# Designing a nanobody against a DUF2621 family protein

The target is a DUF2621 family protein from an Omnitrophica bacterium.

Target sequence: MDVKWDQKTKEHFDQIITNLPQFHRSIAEQLVKESAESLARERNSQSVQENDLVIAFFNEVPPAFKDMMKRLFNQQGIDYTKYVKE

Starting nanobody, numbered sequentially along the chain: EVQLVESGGGLVQPGGSLRLSCAASGYTSGIELRGWYRQAPGKGREFVAAIYRSGSAAYADSVKGRFTISRDNSKNTVYLQMNSLRAEDTAVYYCAATGESDLDYIYWGQGTQVTVSS

A model of the two together, with the target as the first chain:
Amino acid sequence: MDVKWDQKTKEHFDQIITNLPQFHRSIAEQLVKESAESLARERNSQSVQENDLVIAFFNEVPPAFKDMMKRLFNQQGIDYTKYVKE
Amino acid sequence: EVQLVESGGGLVQPGGSLRLSCAASGYTSGIELRGWYRQAPGKGREFVAAIYRSGSAAYADSVKGRFTISRDNSKNTVYLQMNSLRAEDTAVYYCAATGESDLDYIYWGQGTQVTVSS
Repeated sequence: MDVKWDQKTKEHFDQIITNLPQFHRSIAEQLVKESAESLARERNSQSVQENDLVIAFFNEVPPAFKDMMKRLFNQQGIDYTKYVKE
Repeated sequence: EVQLVESGGGLVQPGGSLRLSCAASGYTSGIELRGWYRQAPGKGREFVAAIYRSGSAAYADSVKGRFTISRDNSKNTVYLQMNSLRAEDTAVYYCAATGESDLDYIYWGQGTQVTVSS
């Protein structure tokens, strides 16, 4: 069943995807979307929130992207350290 | 440096199947993402499917449920199983790979023609 996205969280997701290297965008978008929606469902939420998005990105993209993800979240004004360390 | 060689293209009837292969050689230990793109006459190159080293895979909406990407690490080869082929799948199919260190650099194969026609 479809889960909705918090509007601001969706805007951040879309902006981060656009800033990824071109050949990673499609696969990262699909994997992160599916993971974030699954996380929201597991906590019985009707919407994907910032915590779901951050956790999904760090879970689904390869470790080589970790520093890039930190920079992209900071550019969006997201304090990712609330959800993940390092 | 990495070299990619595609094979398995050909002529097939609508509803038929083909399996494309992409063998990689050279310095392959740094490859993180492998995928397939295609280019039909008069169109730009479009995403078809990709797979991370982890085995996680993604597909363009137009091929979901019909195409499956897989990998055989022992042969440094990635496969695209194409089922239920349609005329609109006709294109040159390109294998692509990108590493974990140079995220913007893409290795391309030379392409293999897939033609779906009666």

Every structure and every shift in binding here comes from computation, not from measurement.

## Round 1: I51->L and A58->F

Relative to the starting sequence, the binder with I51->L and A58->F in CDR2 is predicted to bind far worse. The variant has no reliable modelled pose. In the parent sequence, I51 only grazes target I27, while the small A58 sits against target I27 and Q30. A phenyl ring may be too big for that spot, though the two changes cannot be separated.

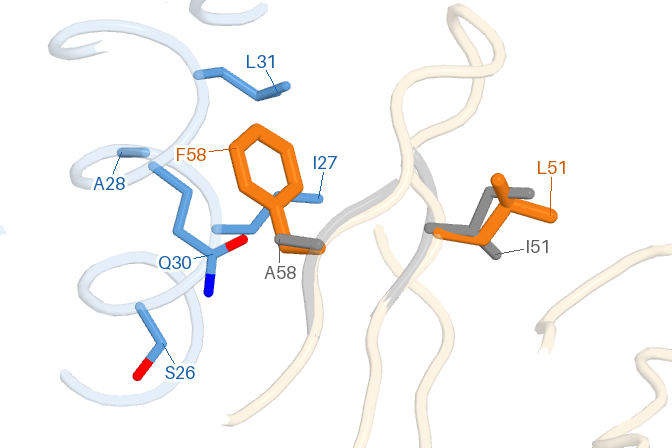
A58->F and I51->L, laid onto the parent's pose near target I27 and Q30, with old side chains in gray, new ones in orange and target residues in blue. In every panel, a dashed line is a polar contact in that particular model; some don't hold up in repeat predictions, and the text doesn't count them.

## Round 2: T98->I, L103->I and I106->L

The computed binding outlook for T98->I, L103->I and I106->L, all in CDR3, is negative. Position 98 goes from brushing target H24 to resting on target F23. I103 keeps leucine's contacts with target P21 and F65 and adds M68. L106 stays on target F23, but framework W108 leaves it. The added hydrophobic contacts bring no net gain, and the parent stays.

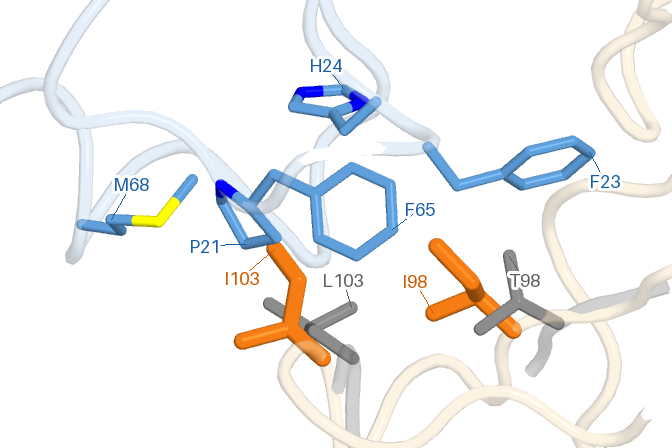
L103->I and T98->I with target P21, F23, H24, F65 and M68.

## Round 3: D104->E

With D104->E in CDR3, predicted binding holds about steady. Glutamate keeps the charge and adds one carbon, turning a glancing touch on target P21 into a real contact. Meanwhile, binder L103 lets go of target P21, W108 leaves target F23, and Y52 loses its hydrogen bond to target H24. The change is not kept.

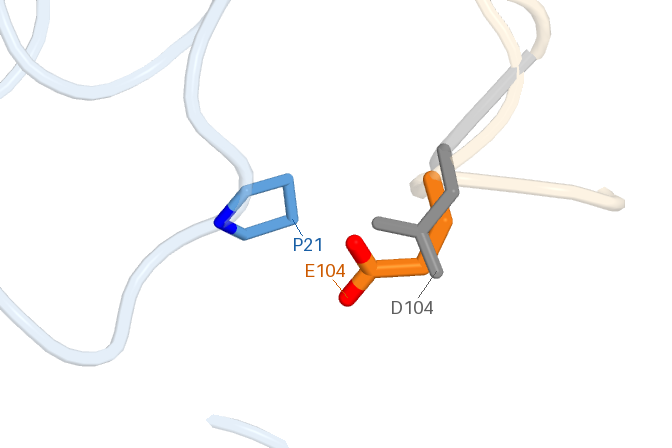
D104->E beside target P21.

## Round 4: E32->F and I106->W

A binder carrying E32->F in CDR1 and I106->W in CDR3 is expected to bind far worse than the parent sequence. The model cannot place it with confidence. E32 normally lies against target P62, and I106 against target F23. Aromatic rings often pair well with proline and phenylalanine, but one or both of these may lack the room.

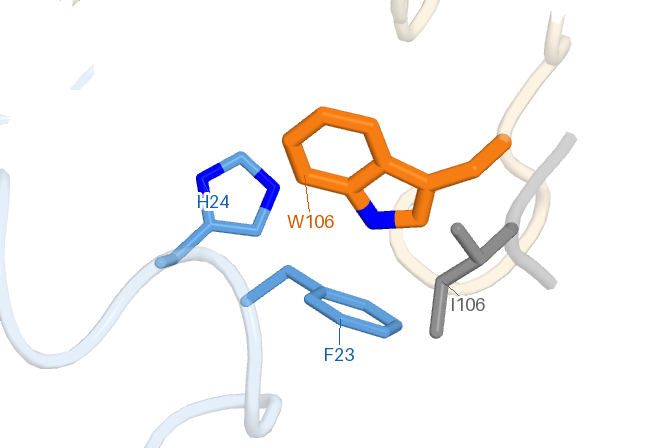
I106->W with target F23 and H24.

## Round 5: L33->I and D104->I

For L33->I in CDR1 together with D104->I, the predicted binding outlook is negative. L33 touches target F23, H24 and I27. Isoleucine, which branches closer to the backbone, keeps the first two but trades I27 for target F65. I104 skims target P21 just as aspartate does. Elsewhere, I106 gains target Q22 and W108 loses target F23. Leucine's shape may suit this helix better, although neither change is tested alone.

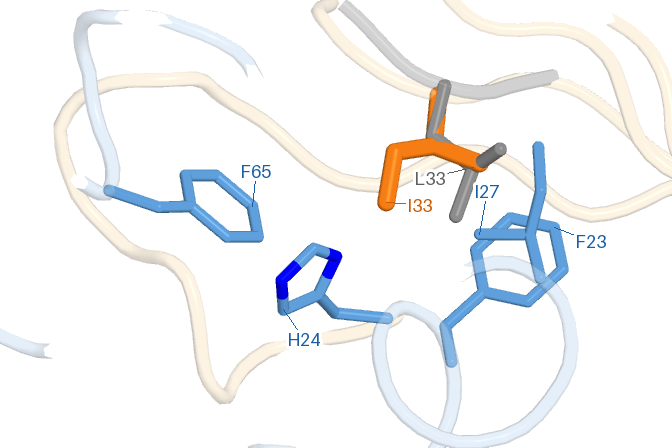
L33->I among target F23, H24, I27 and F65.

## Round 6: Y52->S, Y59->V and D104->Y

With Y52->S and Y59->V in CDR2, plus D104->Y, predicted binding weakens sharply. No dependable pose emerges. The parent's Y52 covers target I27, L31 and P62 and hydrogen-bonds to H24, a span serine cannot match. Y59 bonds to target Q30 through its backbone, which valine could in principle still do, and D104 is peripheral. Losing the ring at 52 is a plausible cause.

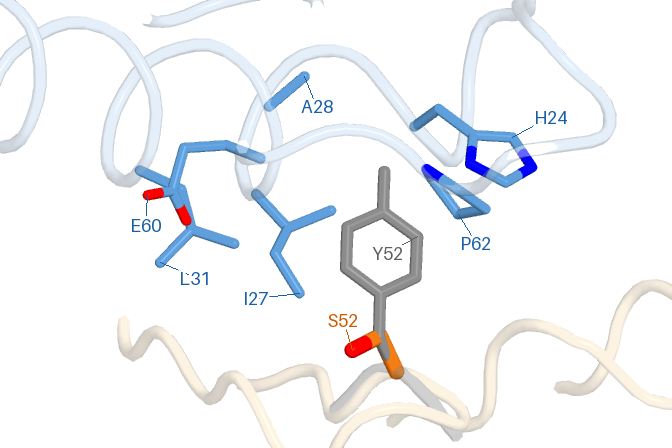
Y52->S, laid onto the parent's pose near target H24, I27, L31 and P62.

## Round 7: E32->Y and T98->Q

Compared with the parent sequence, the E32->Y and T98->Q variant is predicted to bind worse. Its position on the target is uncertain. Both changes add bulk, one where E32 meets target P62 and the other where T98 lightly touches target H24. As in round 4, a ring at 32 accompanies a decline, but again it has company.

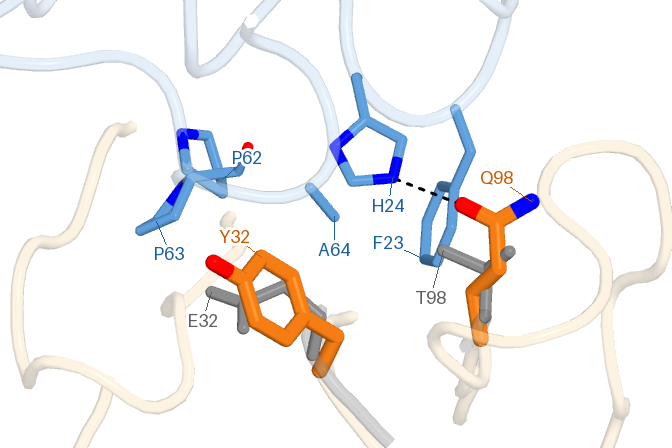
T98->Q and E32->Y near target F23, H24, P62 and A64.

## Round 8: R34->M

R34->M in CDR1 has a positive modelled binding outlook. Arginine makes no lasting contact with the target, and methionine only grazes target F23. The binder also loses the Y52 hydrogen bond to target H24, the L103 contact with target P21 and the W108 contact with target F23, so contacts do not explain the gain. Removing a positive charge beside a hydrophobic patch may make that patch easier to bury. This variant becomes the parent sequence.

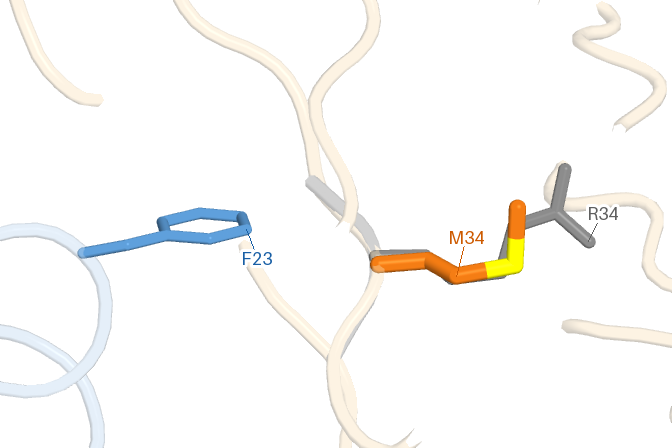
R34->M next to target F23.

## Round 9: A50->Y, Y52->G and A96->D

With A50->Y and Y52->G in CDR2 and A96->D in CDR3, binding is expected to weaken greatly. The model finds no convincing arrangement. Each change has a possible cost. Tyrosine may crowd the place where A50 meets target I27, glycine removes the ring covering target I27, L31 and P62, and aspartate puts a charge where A96 touches target F23.

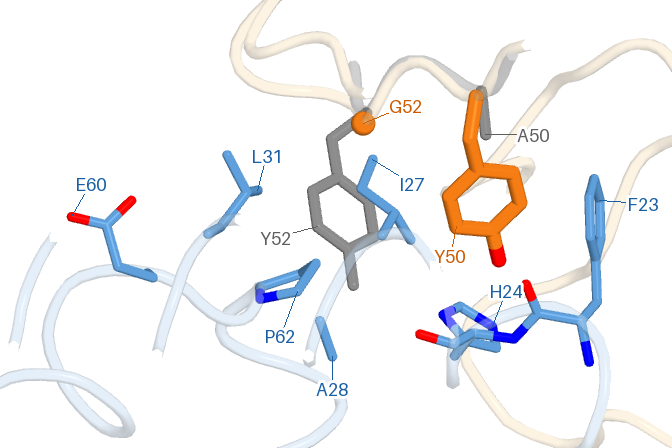
Y52->G and A50->Y, laid onto the parent's pose near target F23, I27, L31 and P62.

## Round 10: Y52->R and S56->G

Relative to the parent sequence, the variant with Y52->R and S56->G in CDR2 is predicted to bind far worse. R52 still reaches target I27, L31 and P62, and adds a hydrogen bond to the backbone of target E60. Position 56 gives up its contact with target L31 and just brushes I27. The contacts look largely intact, but a flexible, charged chain may be a poor substitute for a flat ring on this nonpolar surface.

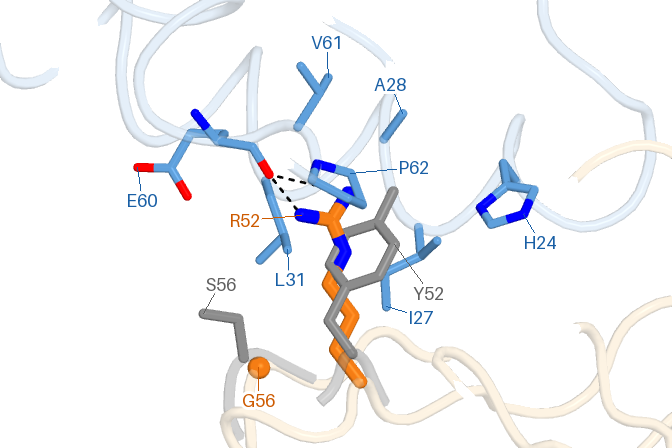
Y52->R and S56->G with target I27, L31, E60 and P62.

## Round 11: E32->D, G99->L and L103->Y

The computed outlook for binding with E32->D, G99->L and L103->Y is negative. D32 still meets target P62, and position 99 in CDR3 has no stable contact before or after. Y103 extends leucine's hold on target F65 to P21, H24 and M68, while binder T98 slips off target H24. The wider footprint does not carry this combination, and the contacts do not reveal why.

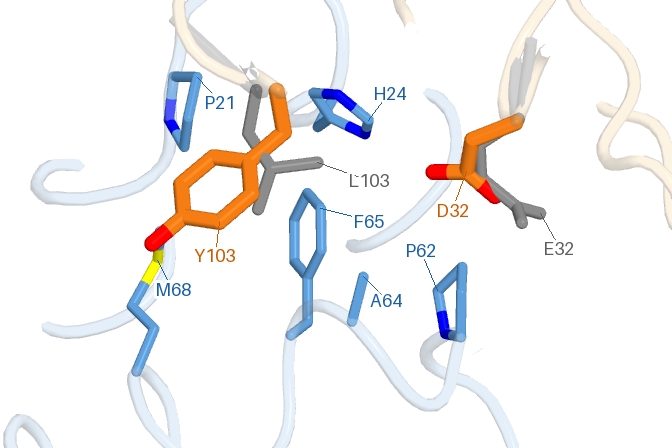
L103->Y and E32->D with target P21, H24, P62, F65 and M68.

## Round 12: S29->F, L103->Y and D104->E

With S29->F in CDR1, L103->Y and D104->E, predicted binding improves. Y103 adds target P21 and M68 to its contact with F65, and forms a backbone hydrogen bond with target H24. Position 104 stays against target P21, and 29 remains out of steady contact. Binder E32 and Y52 both gain target F65, while T98 loses target H24.

Tyrosine's breadth plausibly suits this hydrophobic cluster, but it also appears in round 11, so its companions seem to matter. All three changes enter the parent sequence.

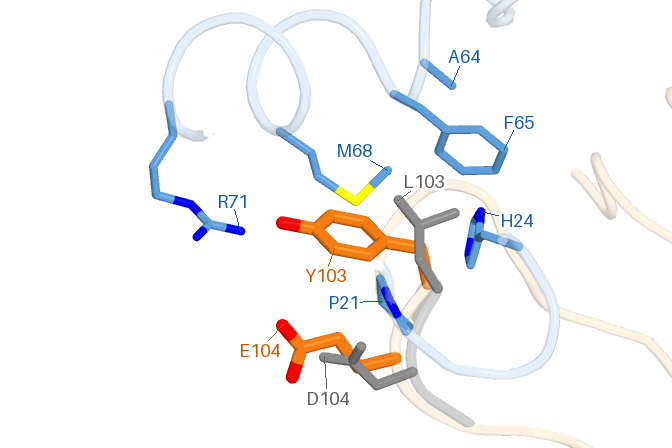
L103->Y and D104->E with target P21, H24, F65 and M68.

## Round 13: S56->G and G99->L

The binder with S56->G and G99->L is predicted to bind better than the parent sequence. Position 56 lightly touches target I27 and L31 both before and after, and position 99 does the same with target F65. Contacts offer no explanation, though moving a glycine could alter the shapes the loops prefer. Both changes are kept. Each appeared earlier in a losing set, which shows how a group's result can mislead about its members.

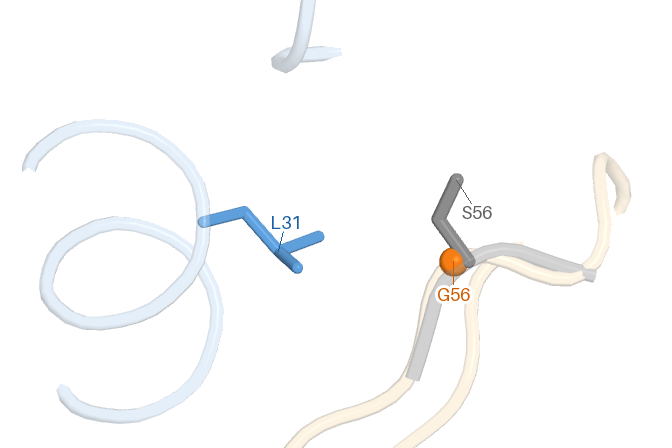
S56->G beside target L31.

## Round 14: Y52->L

The predicted binding outlook for Y52->L is very negative. Tyrosine bridges I27 and L31 on the target's helix to P62 and F65 on its loop, whereas leucine reaches only I27. Binder E32 also loses target F65 and Y103 loses its hydrogen bond to target H24, although T98 regains H24. This single change suggests that hydrophobicity is not enough at 52, and that the ring's size and shape matter.

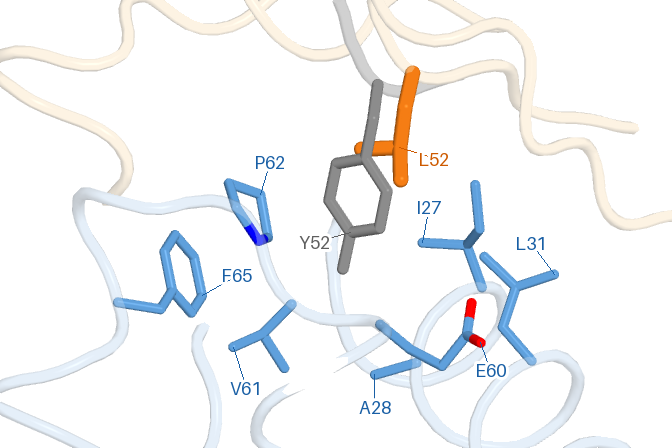
Y52->L with target I27, L31, P62 and F65.

## Round 15: Y103->W

With Y103->W, modelled binding weakens. Tryptophan retains the contacts with target P21, F65 and M68 and the backbone hydrogen bond with target H24, and it also leans on H24. No contact is lost that could account for the drop. The larger ring may fit less comfortably, or tyrosine's hydroxyl may be useful here.

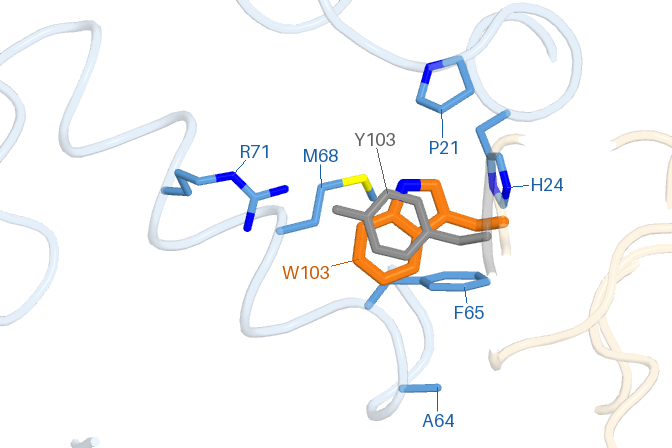
Y103->W among target P21, H24, F65 and M68.

## Round 16: E32->V, Y52->R and T98->V

Next to the parent sequence, the variant with E32->V, Y52->R and T98->V is expected to bind far worse. Its pose is too uncertain to read. In the parent, E32 touches target P62 and F65, Y52 spans helix and loop, and T98 rests on target F23. Arginine at 52 is the leading suspect, since every replacement of that tyrosine has come with a large predicted loss.

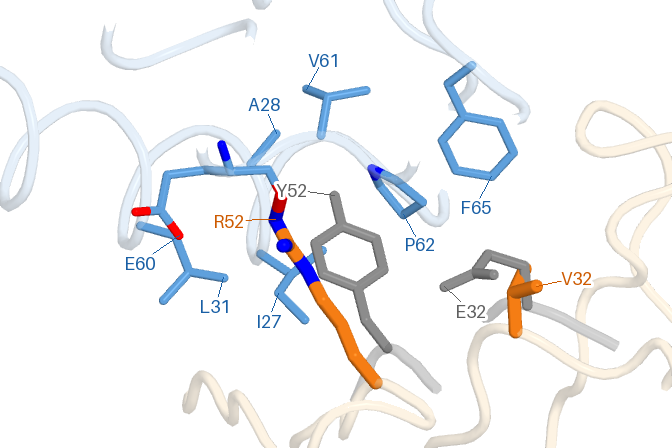
Y52->R and E32->V near target I27, L31, P62 and F65.

## Round 17: A57->T and Y103->L

For A57->T in CDR2 with Y103->L, the computed binding outlook is strongly negative. Threonine, like alanine, only skims target I27 and L31. L103 keeps target F65 and the backbone hydrogen bond with H24, and picks up A64, but drops P21 and M68. Binder E32 loses target F65 and E100 loses target A64, while Y52 regains its hydrogen bond to target H24. The smaller side chain at 103 may well be costly, though A57->T could share the blame.

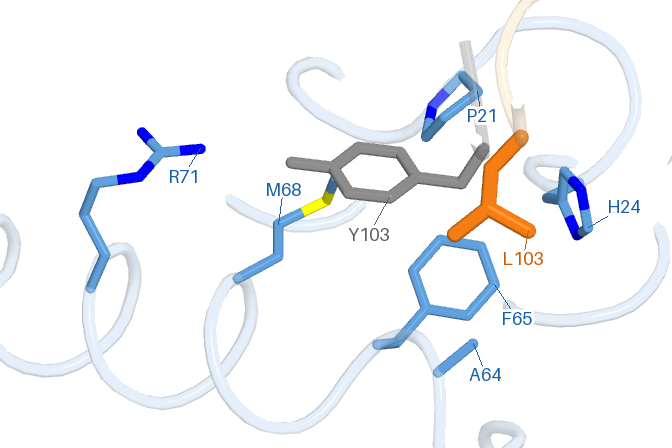
Y103->L with target P21, H24, A64, F65 and M68.

## The resulting design

The best design is the one from round 13, carrying S29->F, R34->M, S56->G, G99->L, L103->Y and D104->E. It is predicted to bind far better than the starting nanobody, with a confidently modelled interface.

Final sequence: EVQLVESGGGLVQPGGSLRLSCAASGYTFGIELMGWYRQAPGKGREFVAAIYRSGGAAYADSVKGRFTISRDNSKNTVYLQMNSLRAEDTAVYYCAATLESDYEYIYWGQGTQVTVSS

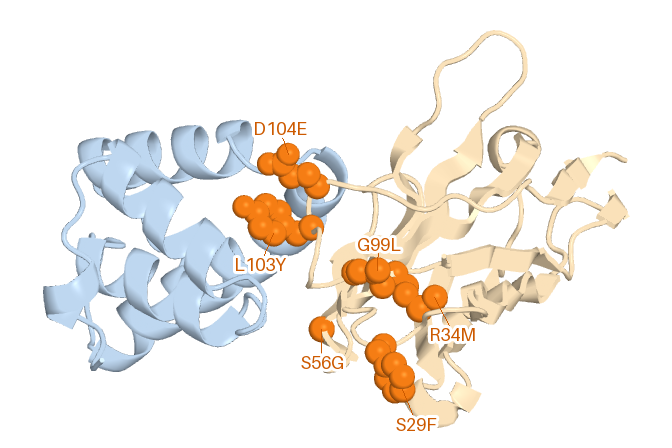
The final complex, with the target in pale blue, the binder in pale orange and the side chains that differ from the start as orange spheres.

## What this target wants from a binder

The predictions favor covering a mostly hydrophobic surface with two tyrosines. Binder Y52 links target I27 and L31 to P62 and F65, and leucine cannot stand in for it. Binder Y103 lies across target P21, F65 and M68, with a backbone hydrogen bond to H24. It is predicted to beat tryptophan, though its own gain comes only alongside other changes.

Around target F23, the favored design places the largely nonpolar L33, Y37, A96, T98 and I106, and methionine does better than arginine at nearby position 34. Small alanines at 50 and 58 sit against target I27, while F47 meets target S26 and the Y59 backbone bonds to target Q30. Glutamates at 32, 100 and 104 line the target's loops.

The predictions argue most clearly against replacing Y52 or enlarging Y103. Big rings at 32, 50, 58 or 106 and a charge at 96 also look risky, though these appear only in combinations. Extra contacts alone are a poor guide, as several variants gain them and are still predicted to bind worse.